The target is a tyrosine specific protein phosphatases domain-containing protein from Vagococcus.

Target sequence: MKTLVNFRDIGGIKTQDGKEVVTGKLFRSGEIVNLSEEDKKEFTETYGIKTIIDFRGEQEVVERPDDTLPGVSYLNIDIMRDSKGNTSSFDDLVEVTQSSKEQMEKIYYDIVTTESGRHGYKEFLETIVKDDEPVIFHCFAGKDRTGIGAALILGLLGVSEEEIKRDYLKTNEQRREANAQIVTELKAKGMTEEQLSEILVMMTVDLSYLEVARKAIAENYGSLEEYVYNGLGVEPSVVTTLRQLYLK

Starting binder sequence: METKKEKLKRIRKLMKEFSKIIPKNITLAELLDESDDYLKEKEPDYSEDDKFPVFFSFVFDFEV

Modelled complex:
């Protein structure tokens, strides 16, 4: 993919019990917007993706709708509808009372604890076990809502914490050129190095963010399994089917 | 006298209205210019000192 930023297969990772996550089935990316005709063909024909799961909110979707692709189903699941970190932290960020990193950490807490996050990830997991046709899931940048979604799948499939962190951090590499282009353009518009540094924090991922989500799950629910069964309300058969479909 | 927070609340509301009418697939650099132009027209108390703080808050809403 040349125009779809942060696109990758999350398969091919070994599990702790010696199995492997299947390739060619579970994909992640940033927003699916303004794809070249070559990328649209690659999406539908080479990868054979049949379902797009869009984690973005209504405002994001209205402002930057995903491309329409022949034969591809579309499902919008607003993960951050109930996230208060965005709203209550706005004035604090602008008034320099809370850093961009602190704001990102609060968002990760909210993503896994709010009703919209929990219900959204339930619907996500239920959707990807309906059949074994290839699926892509995404948000705006493919880093936060999507990164947590990928971590949930990989954790349920038995991938080690270290491999989950490794996949999570691939976003910084995958977005390196796009982020550098944005920085160059904003610097030309007169932004200072200090201002650009705060922007870069918002455009990148950090292990401390994922750790906030992991700790929130542990503190509020006890374990990943309890979070999935009791927090998300996912039936055990969904997890069993997930493992049947996506492990080899 | 109006507090900085009260002015920023009005500007945030204008930015939300602006987001409904901006071109689809706008870049962040284009968004900086277009939002600046919009706010200069719509908010008498909007100044150059407001430009980057307002833009930062807008980017945060989009990058997460």
């Amino acid at each position: 993919m040349k125009t779809l930023v942060n696109f990758r297969d999350i398969g091919g990772i070994k599990t702790q019990d010696g199995k492997e996550v299947v390739t060619g089935k579970l994909f992640r990316s940033g927003e699916i917007v303004n794809l070249s005709e070559e990328d649209k063909k690659e999406f539908t024909e080479t990868y054979g993706i049949k379902t797009i799961i869009d984690f973005r909110g209504e405002q994001e979707v209205v402002e930057r709708p995903d491309d329409t692709l022949p034969g591809v189903s579309y499902l919008n699941i607003d993960i951050m509808r109930d996230s208060k970190g965005n709203t209550s932290s706005f004035d604090d960020l602008v008034e320099v009372t809370q850093s961009s990193k602190e704001q990102m950490e609060k968002i990760y807490y909210d993503i896994v604890t709010t009703e919209s996050g929990r219900h959204g990830y339930k619907e996500f997991l239920e959707t990807i076990v309906k059949d074994d046709e290839p699926v892509i899931f995404h948000c705006f940048a493919g880093k936060d809502r999507t990164g947590i979604g990928a971590a949930l799948i990989l954790g349920l499939l038995g991938v080690s914490e270290e491999e989950i962190k490794r996949d999570y951090l691939k976003t910084n590499e995958q977005r390196r050129e796009a982020n550098a282009q944005i920085v160059t353009e904003l610097k030309a518009k007169g932004m200072t190095e200090e201002q650009l540094s705060e922007i870069l924090v918002m455009m990148t991922v950090d292990l401390s963010y994922l750790e906030v989500a992991r700790k929130a799950i542990a503190e509020n629910y006890g374990s990943l399994e309890e979070y999935v069964y009791n927090g998300l309300g996912v039936e055990p058969s969904v997890v069993t089917t997930l493992r049947q479909l996506y492990l080899k | 006298m109006e507090t900085k927070k009260e002015k920023l609340k009005r500007i945030r509301k204008l930015m939300k209205e602006f987001s409904k009418i901006i071109p689809k697939n706008i870049t962040l650099a284009e968004l900086l210019d277009e939002s600046d132009d919009y706010l200069k027209e719509k908010e008498p108390d909007y100044s150059e000192d407001d430009k980057f703080p307002v833009f930062f808050s807008f980017v945060f809403d989009f990058e997460v």

Every structure and binding outcome here is a computer prediction, not a measurement.

The first mutant combines D33Y and F52V. The binder's Asp33 forms a salt bridge with the target's Lys189, and its Phe52 rests against Met191 and Gln195. Which is predicted to bind more tightly, the mutant or the starting design? The starting design, by far. The mutant cannot be placed reliably on the target. Losing the charge pair or shrinking the ring could each be responsible.

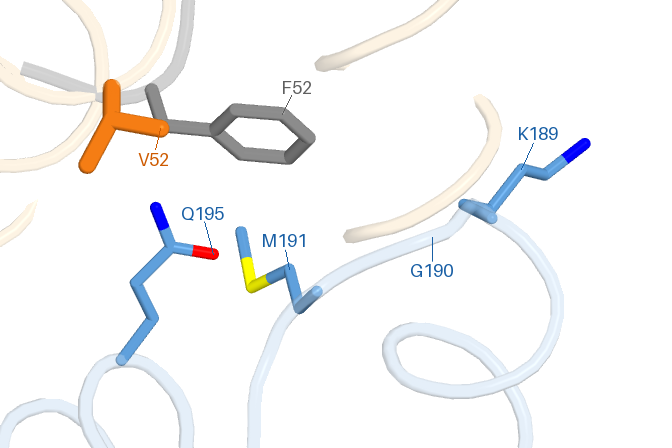
F52V on the earlier design's pose near the target's Lys189, Met191 and Gln195, with the old side chain gray, the new one orange and target residues blue. Here and below, any dashes link polar atoms that lie close in one sampled model; the discussion ignores those that don't recur across predictions.

Are A29I and E63M predicted to harm binding? The binder's Ala29 touches the target's Glu185 and Lys189, while binder Glu63 pairs with Arg175, hydrogen-bonds through its backbone to Lys143 and meets Met202 and Met203. No, they are expected to be beneficial, and both are carried forward. Ile29 contacts the target's Ile182 and Glu185, and Met63 lies against Phe140 and Met203. Added nonpolar contact may outweigh the lost salt bridge, though neither mutation can be credited alone.

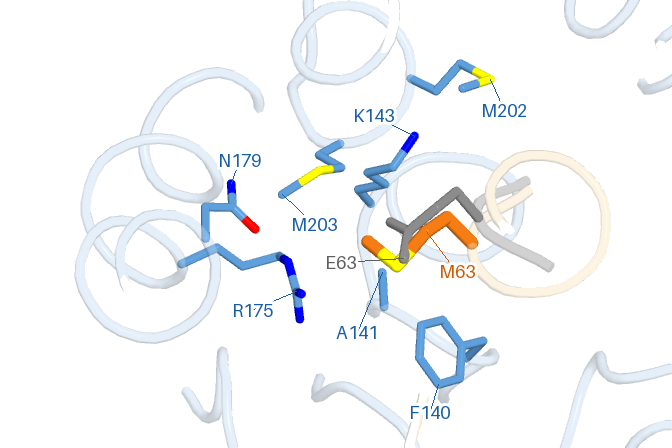
E63M among the target's Phe140, Lys143, Arg175, Met202 and Met203.

Consider I29K with F52M. The binder's Ile29 meets the target's Ile182 and Glu185, and Phe52 now touches Leu93, Met191, Gln195 and Ile199. Does the pair raise, lower or preserve predicted binding? It lowers it sharply, leaving no dependable binding mode. Lysine may sit poorly beside Ile182, or flexible methionine may be a poor substitute for a flat ring.

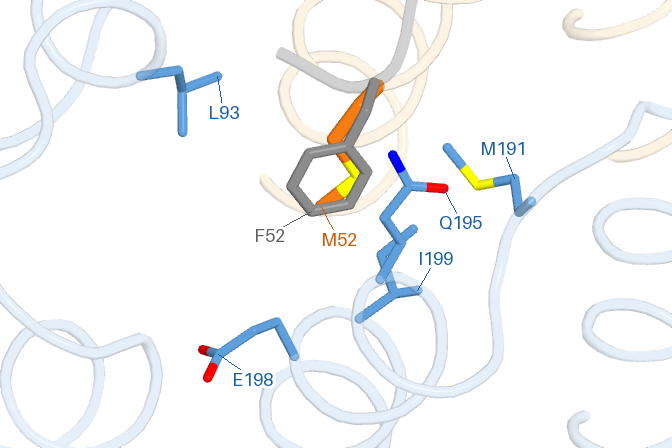
F52M near the target's Leu93, Met191, Gln195 and Ile199.

What is the expected outcome of R12K with K51E? The binder's Arg12 contacts the target's Thr87 and Phe90 and pairs with Asp91, while Lys51 touches Met191 and hydrogen-bonds to the backbone of Lys189. The mutant is predicted to bind much more weakly. Lys12 keeps only Phe90, and Glu51 finds no lasting partner. The lost polar contacts may explain this, since glutamate cannot donate the hydrogen bond that lysine did.

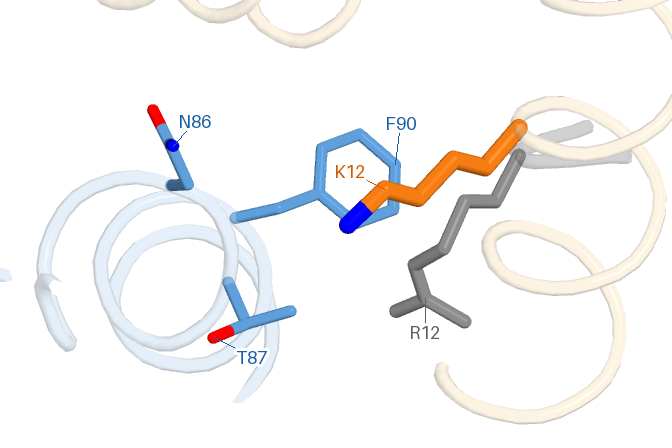
R12K near the target's Asn86, Thr87 and Phe90, with the old binder laid onto the new pose.

Next come F60N and F62S. The binder's Phe60 lies against the target's Ser89, Ile107 and Met202, and Phe62 against Arg64 and Phe140. Does the model favor this mutant or the best design so far? The best design so far, by a wide margin. Asn60 keeps Met202 and hydrogen-bonds to the target's Asn86, but Ser62 only grazes Glu60. Small polar side chains probably cannot replace the surface that the rings covered.

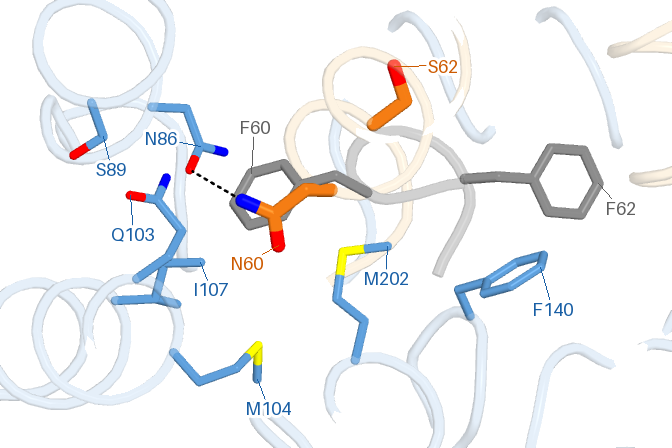
F60N and F62S near the target's Asn86, Ile107, Phe140 and Met202.

The binder's Phe52 sits against the target's Leu93, Met191, Gln195 and Ile199, and Phe55 against Leu186, Lys189 and Met191. Are F52Y and F55Y likely to be harmful? No, they are predicted to help, and both join the best design so far. The tyrosines keep all these partners except Leu93. Elsewhere, binder Asp36 gains a salt bridge to Lys189, and Val59 reaches Met203. Tyrosine preserves the ring that valine and methionine lacked at position 52, which may be why it is tolerated. The hydroxyls show no hydrogen bond to the target that would explain the gain.

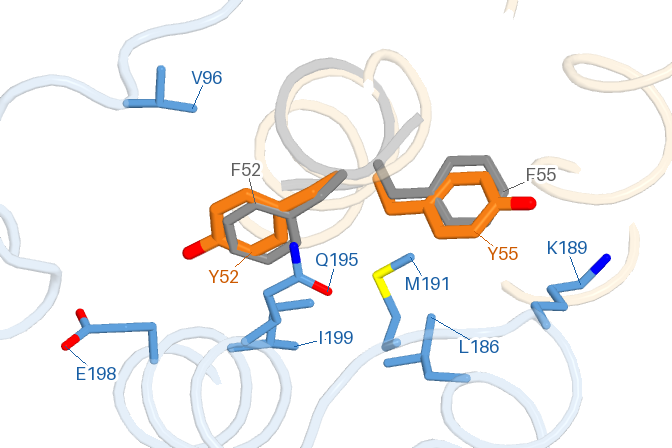
F52Y and F55Y beside the target's Leu186, Lys189, Met191, Gln195 and Ile199.

Take E48N with F56Y. The binder's Glu48 just brushes the target's Lys189, while Phe56 contacts Ser100, Gln103 and Met202. Does predicted binding rise, fall or hold? It rises, and both mutations are kept. Tyr56 stays against Met202 and hydrogen-bonds to Ser100 and Gln103, while Asn48 remains at the fringe. A hydroxyl suits this polar edge of a nonpolar patch and is the likelier cause, though it is not tested alone.

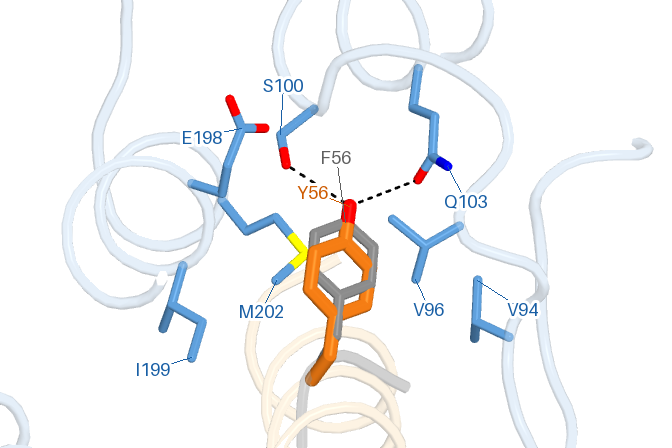
F56Y with the target's Ser100, Gln103 and Met202.

What should we expect from R12L with D36E? The binder's Arg12 now only skims the target's Asp91, Asp92 and Leu93, and Asp36 pairs with Lys189. Predicted binding diminishes. Leu12 reaches the target's Phe90, but Glu36 holds no stable contact, and binder Leu32 loses Leu186 and Lys189. Glutamate keeps the charge, yet its extra length may spoil the geometry of the salt bridge.

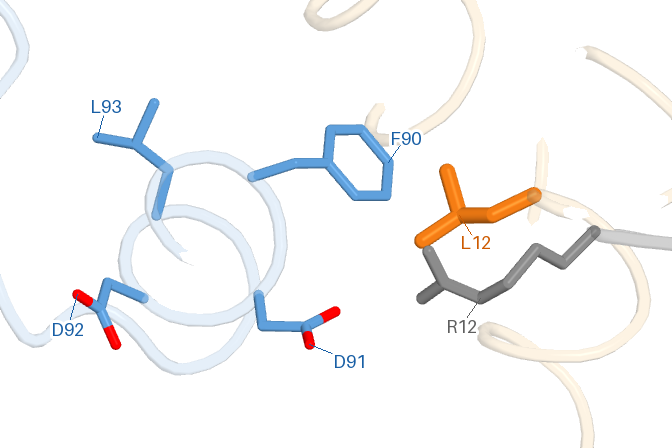
R12L beside the target's Phe90, Asp91, Asp92 and Leu93.

Another mutant carries D61L and F62R. The binder's Asp61 lightly touches the target's Ser89 and Phe90, and Phe62 rests on Arg64 and Phe140. Which is expected to bind more tightly, this mutant or the best design so far? The best design so far is strongly favored. The binder shifts, with Leu61 against the target's Ser88, Phe90 and Leu93. Arg62 keeps Phe140 and pairs with the target's Glu63, but lies near the like-charged Arg64. The new contacts may not repay the shift, in which binder Asn25 loses a hydrogen bond to Arg64.

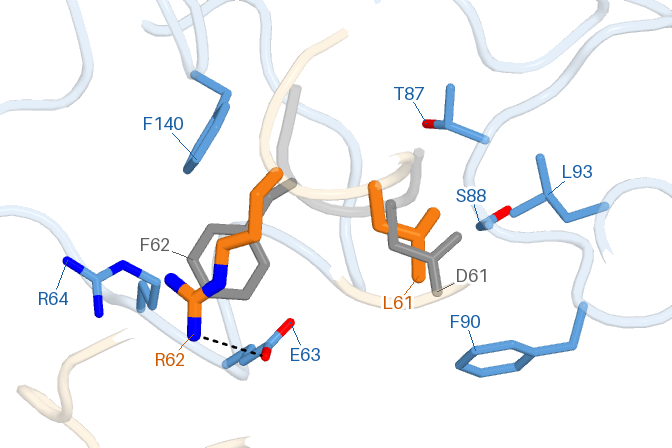
D61L and F62R near the target's Glu63, Arg64, Phe90, Leu93 and Phe140.

Is R12L together with F62R likely to hurt? The binder's Arg12 borders the target's Asp91, Asp92 and Leu93, and Phe62 contacts Arg64 and Phe140. Yes, the pair is predicted to be very harmful. The model finds no convincing arrangement for the complex, so there are no new contacts to explain the loss or assign it to either mutation.

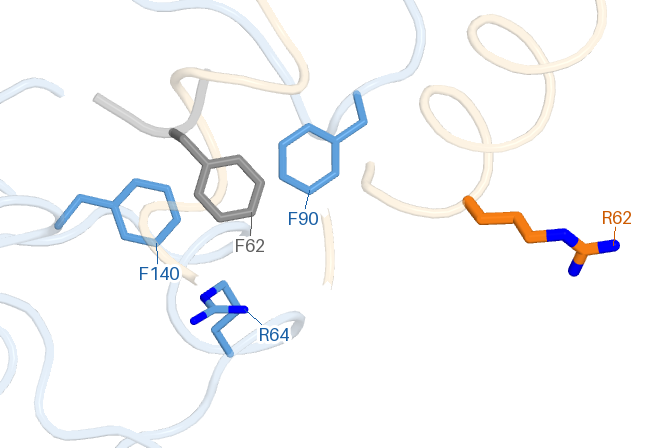
F62R on the earlier design's pose, near the target's Arg64, Phe90 and Phe140.

Now consider L32N with F60N. The binder's Leu32 lies against the target's Leu186 and Lys189, and Phe60 against Met202. Is predicted binding raised, lowered or preserved? It is greatly lowered, and the binder's placement becomes uncertain. Both mutations put a polar amide in place of a hydrophobic side chain, which may weaken the interface or the binder's own fold.

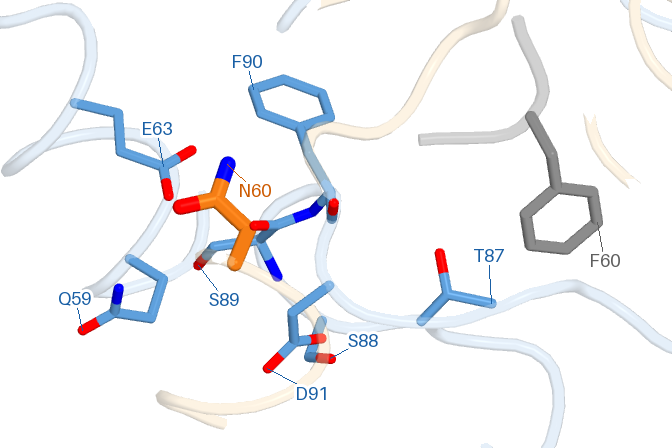
F60N on the earlier design's pose, near the target's Ser88, Ser89 and Phe90.

The binder's Ser57 touches the target's Leu93, and Phe62 meets Arg64 and Phe140. What is the expected outcome of S57F with F62R? Computed binding is about the same, so the best design so far stays. Phe57 covers the target's Phe90 as well as Leu93, while Arg62 keeps Phe140 but again sits near Arg64. Arginine is evidently tolerable here in some settings, perhaps because the new ring offsets its cost.

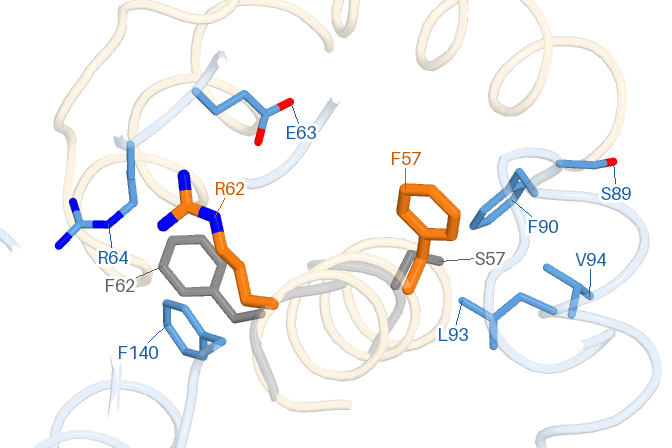
S57F and F62R with the target's Arg64, Phe90, Leu93 and Phe140.

Compare a mutant carrying D36E and F62R with the best design so far, where binder Asp36 pairs with the target's Lys189 and Phe62 lies on Arg64 and Phe140. Which is predicted to bind more tightly? The best design so far. Arg62 touches Phe140 and pairs with the target's Glu63, but Glu36 again lacks a steady partner, and binder Leu32 loses Leu186 and Lys189. The new salt bridge seems not to compensate for these losses.

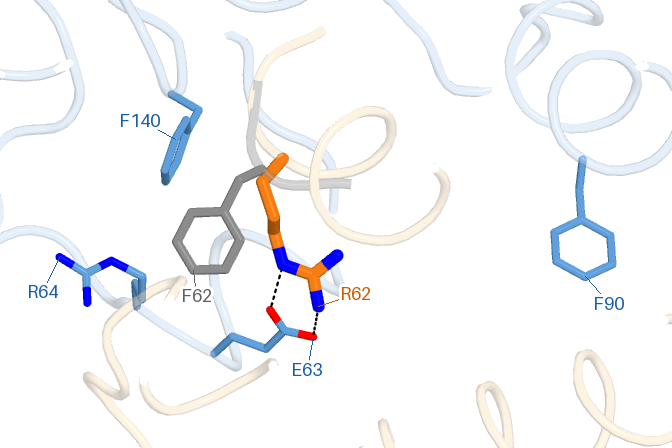
F62R near the target's Glu63, Arg64 and Phe140.

The binder's Arg12 only skirts the target's Asp91, Asp92 and Leu93, as Asp61 does Ser89 and Phe90. Are R12L and D61L expected to damage binding? Yes, the predicted damage is severe, and no trustworthy complex emerges. Such faint contacts do not explain so large a loss. These charged residues might instead support the binder's fold.

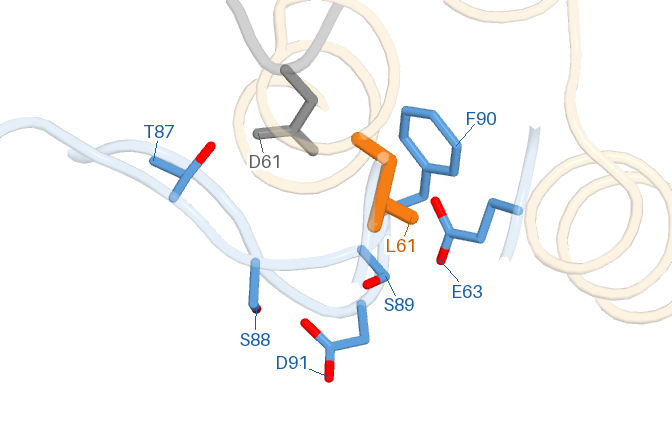
D61L on the earlier design's pose, near the target's Ser88, Ser89 and Phe90.

Consider L28M with D36E, where binder Leu28 contacts the target's Ile182 and Asp36 pairs with Lys189. Do they raise, lower or preserve predicted binding? They lower it. Met28 keeps Ile182, but Glu36 merely brushes Lys189. The binder shifts, and its Asn25 loses hydrogen bonds to the target's Glu63 and Arg64. Every mutant with D36E loses the salt bridge and fares worse, which suggests that aspartate's shorter reach fits better.

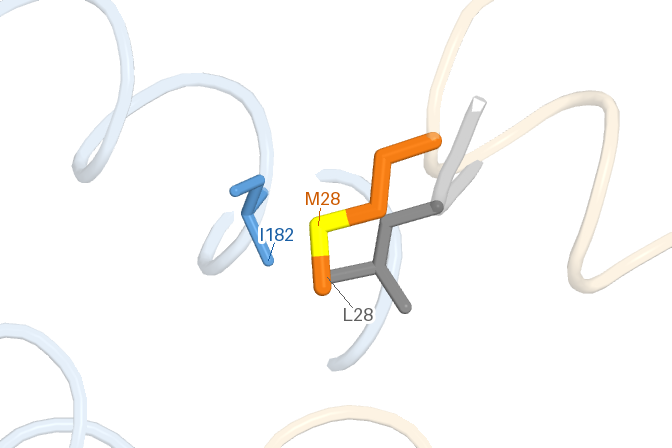
L28M beside the target's Ile182.

What is the expected result of F58I with V59S? The binder's Phe58 lies against the target's Phe90, and Val59 nestles among Ile199, Met202 and Met203. Predicted binding is far weaker, with no credible placement on the target. Serine is a poor match for that nonpolar cluster, and isoleucine gives up a ring-to-ring contact, so either could contribute.

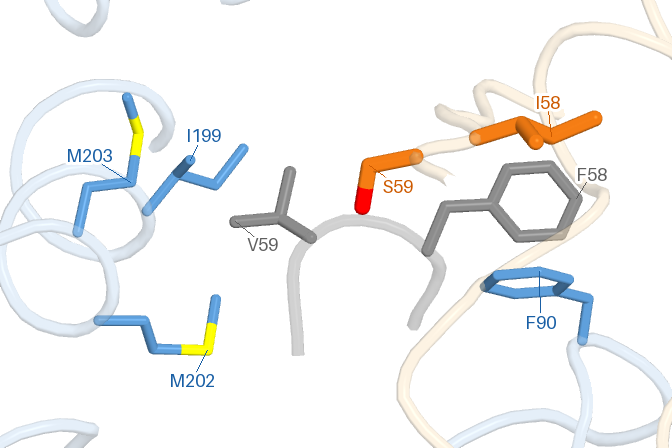
F58I and V59S on the earlier design's pose, with the target's Phe90, Ile199, Met202 and Met203.

The best design overall carries A29I, E48N, F52Y, F55Y, F56Y and E63M. It is predicted to bind far better than the starting design, with a confidently modelled interface.

Final binder sequence: METKKEKLKRIRKLMKEFSKIIPKNITLIELLDESDDYLKEKEPDYSNDDKYPVYYSFVFDFMV

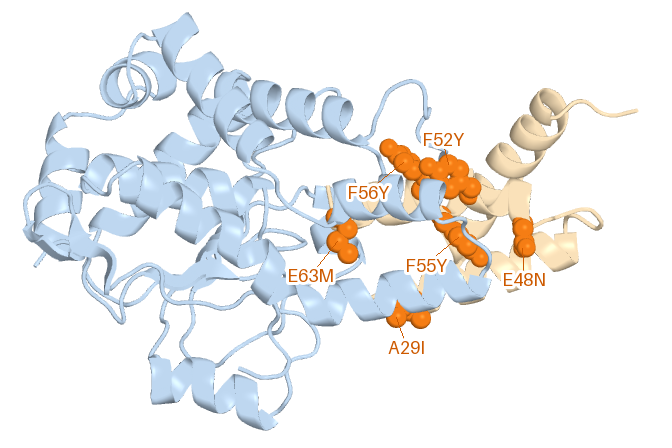
The whole final complex, with the target pale blue, the binder pale orange and side chains that differ from the start as orange spheres.

The predictions favor a largely hydrophobic face along the binder's third helix, although mutations come in pairs and individual roles remain inferences. Tyrosines at binder positions 52 and 55 cover the target's surface around Leu186, Met191 and Ile199, and a tyrosine at 56 supplies hydrogen bonds to Ser100 and Gln103. Nonpolar side chains at 59, 60 and 63 suit the target's Met202 and Met203, while rings at 58 and 62 meet Phe90 and Phe140. Binder Val64 fits against Met104 and Ile107, and backbone hydrogen bonds tie the binder's end to the target's Lys143 and Arg145.

On the binder's second helix, the predictions favor aliphatic residues at 28, 29 and 32, facing the target's Ile182, Glu185 and Leu186, and aspartates at 33 and 36 to pair with Lys189. They argue against removing the ring at 52, putting polar residues into the hydrophobic contacts, or lengthening Asp36. Replacing Arg12 or Asp61 also appears risky despite their faint contacts, and no mutant with arginine at 62 improves predicted binding.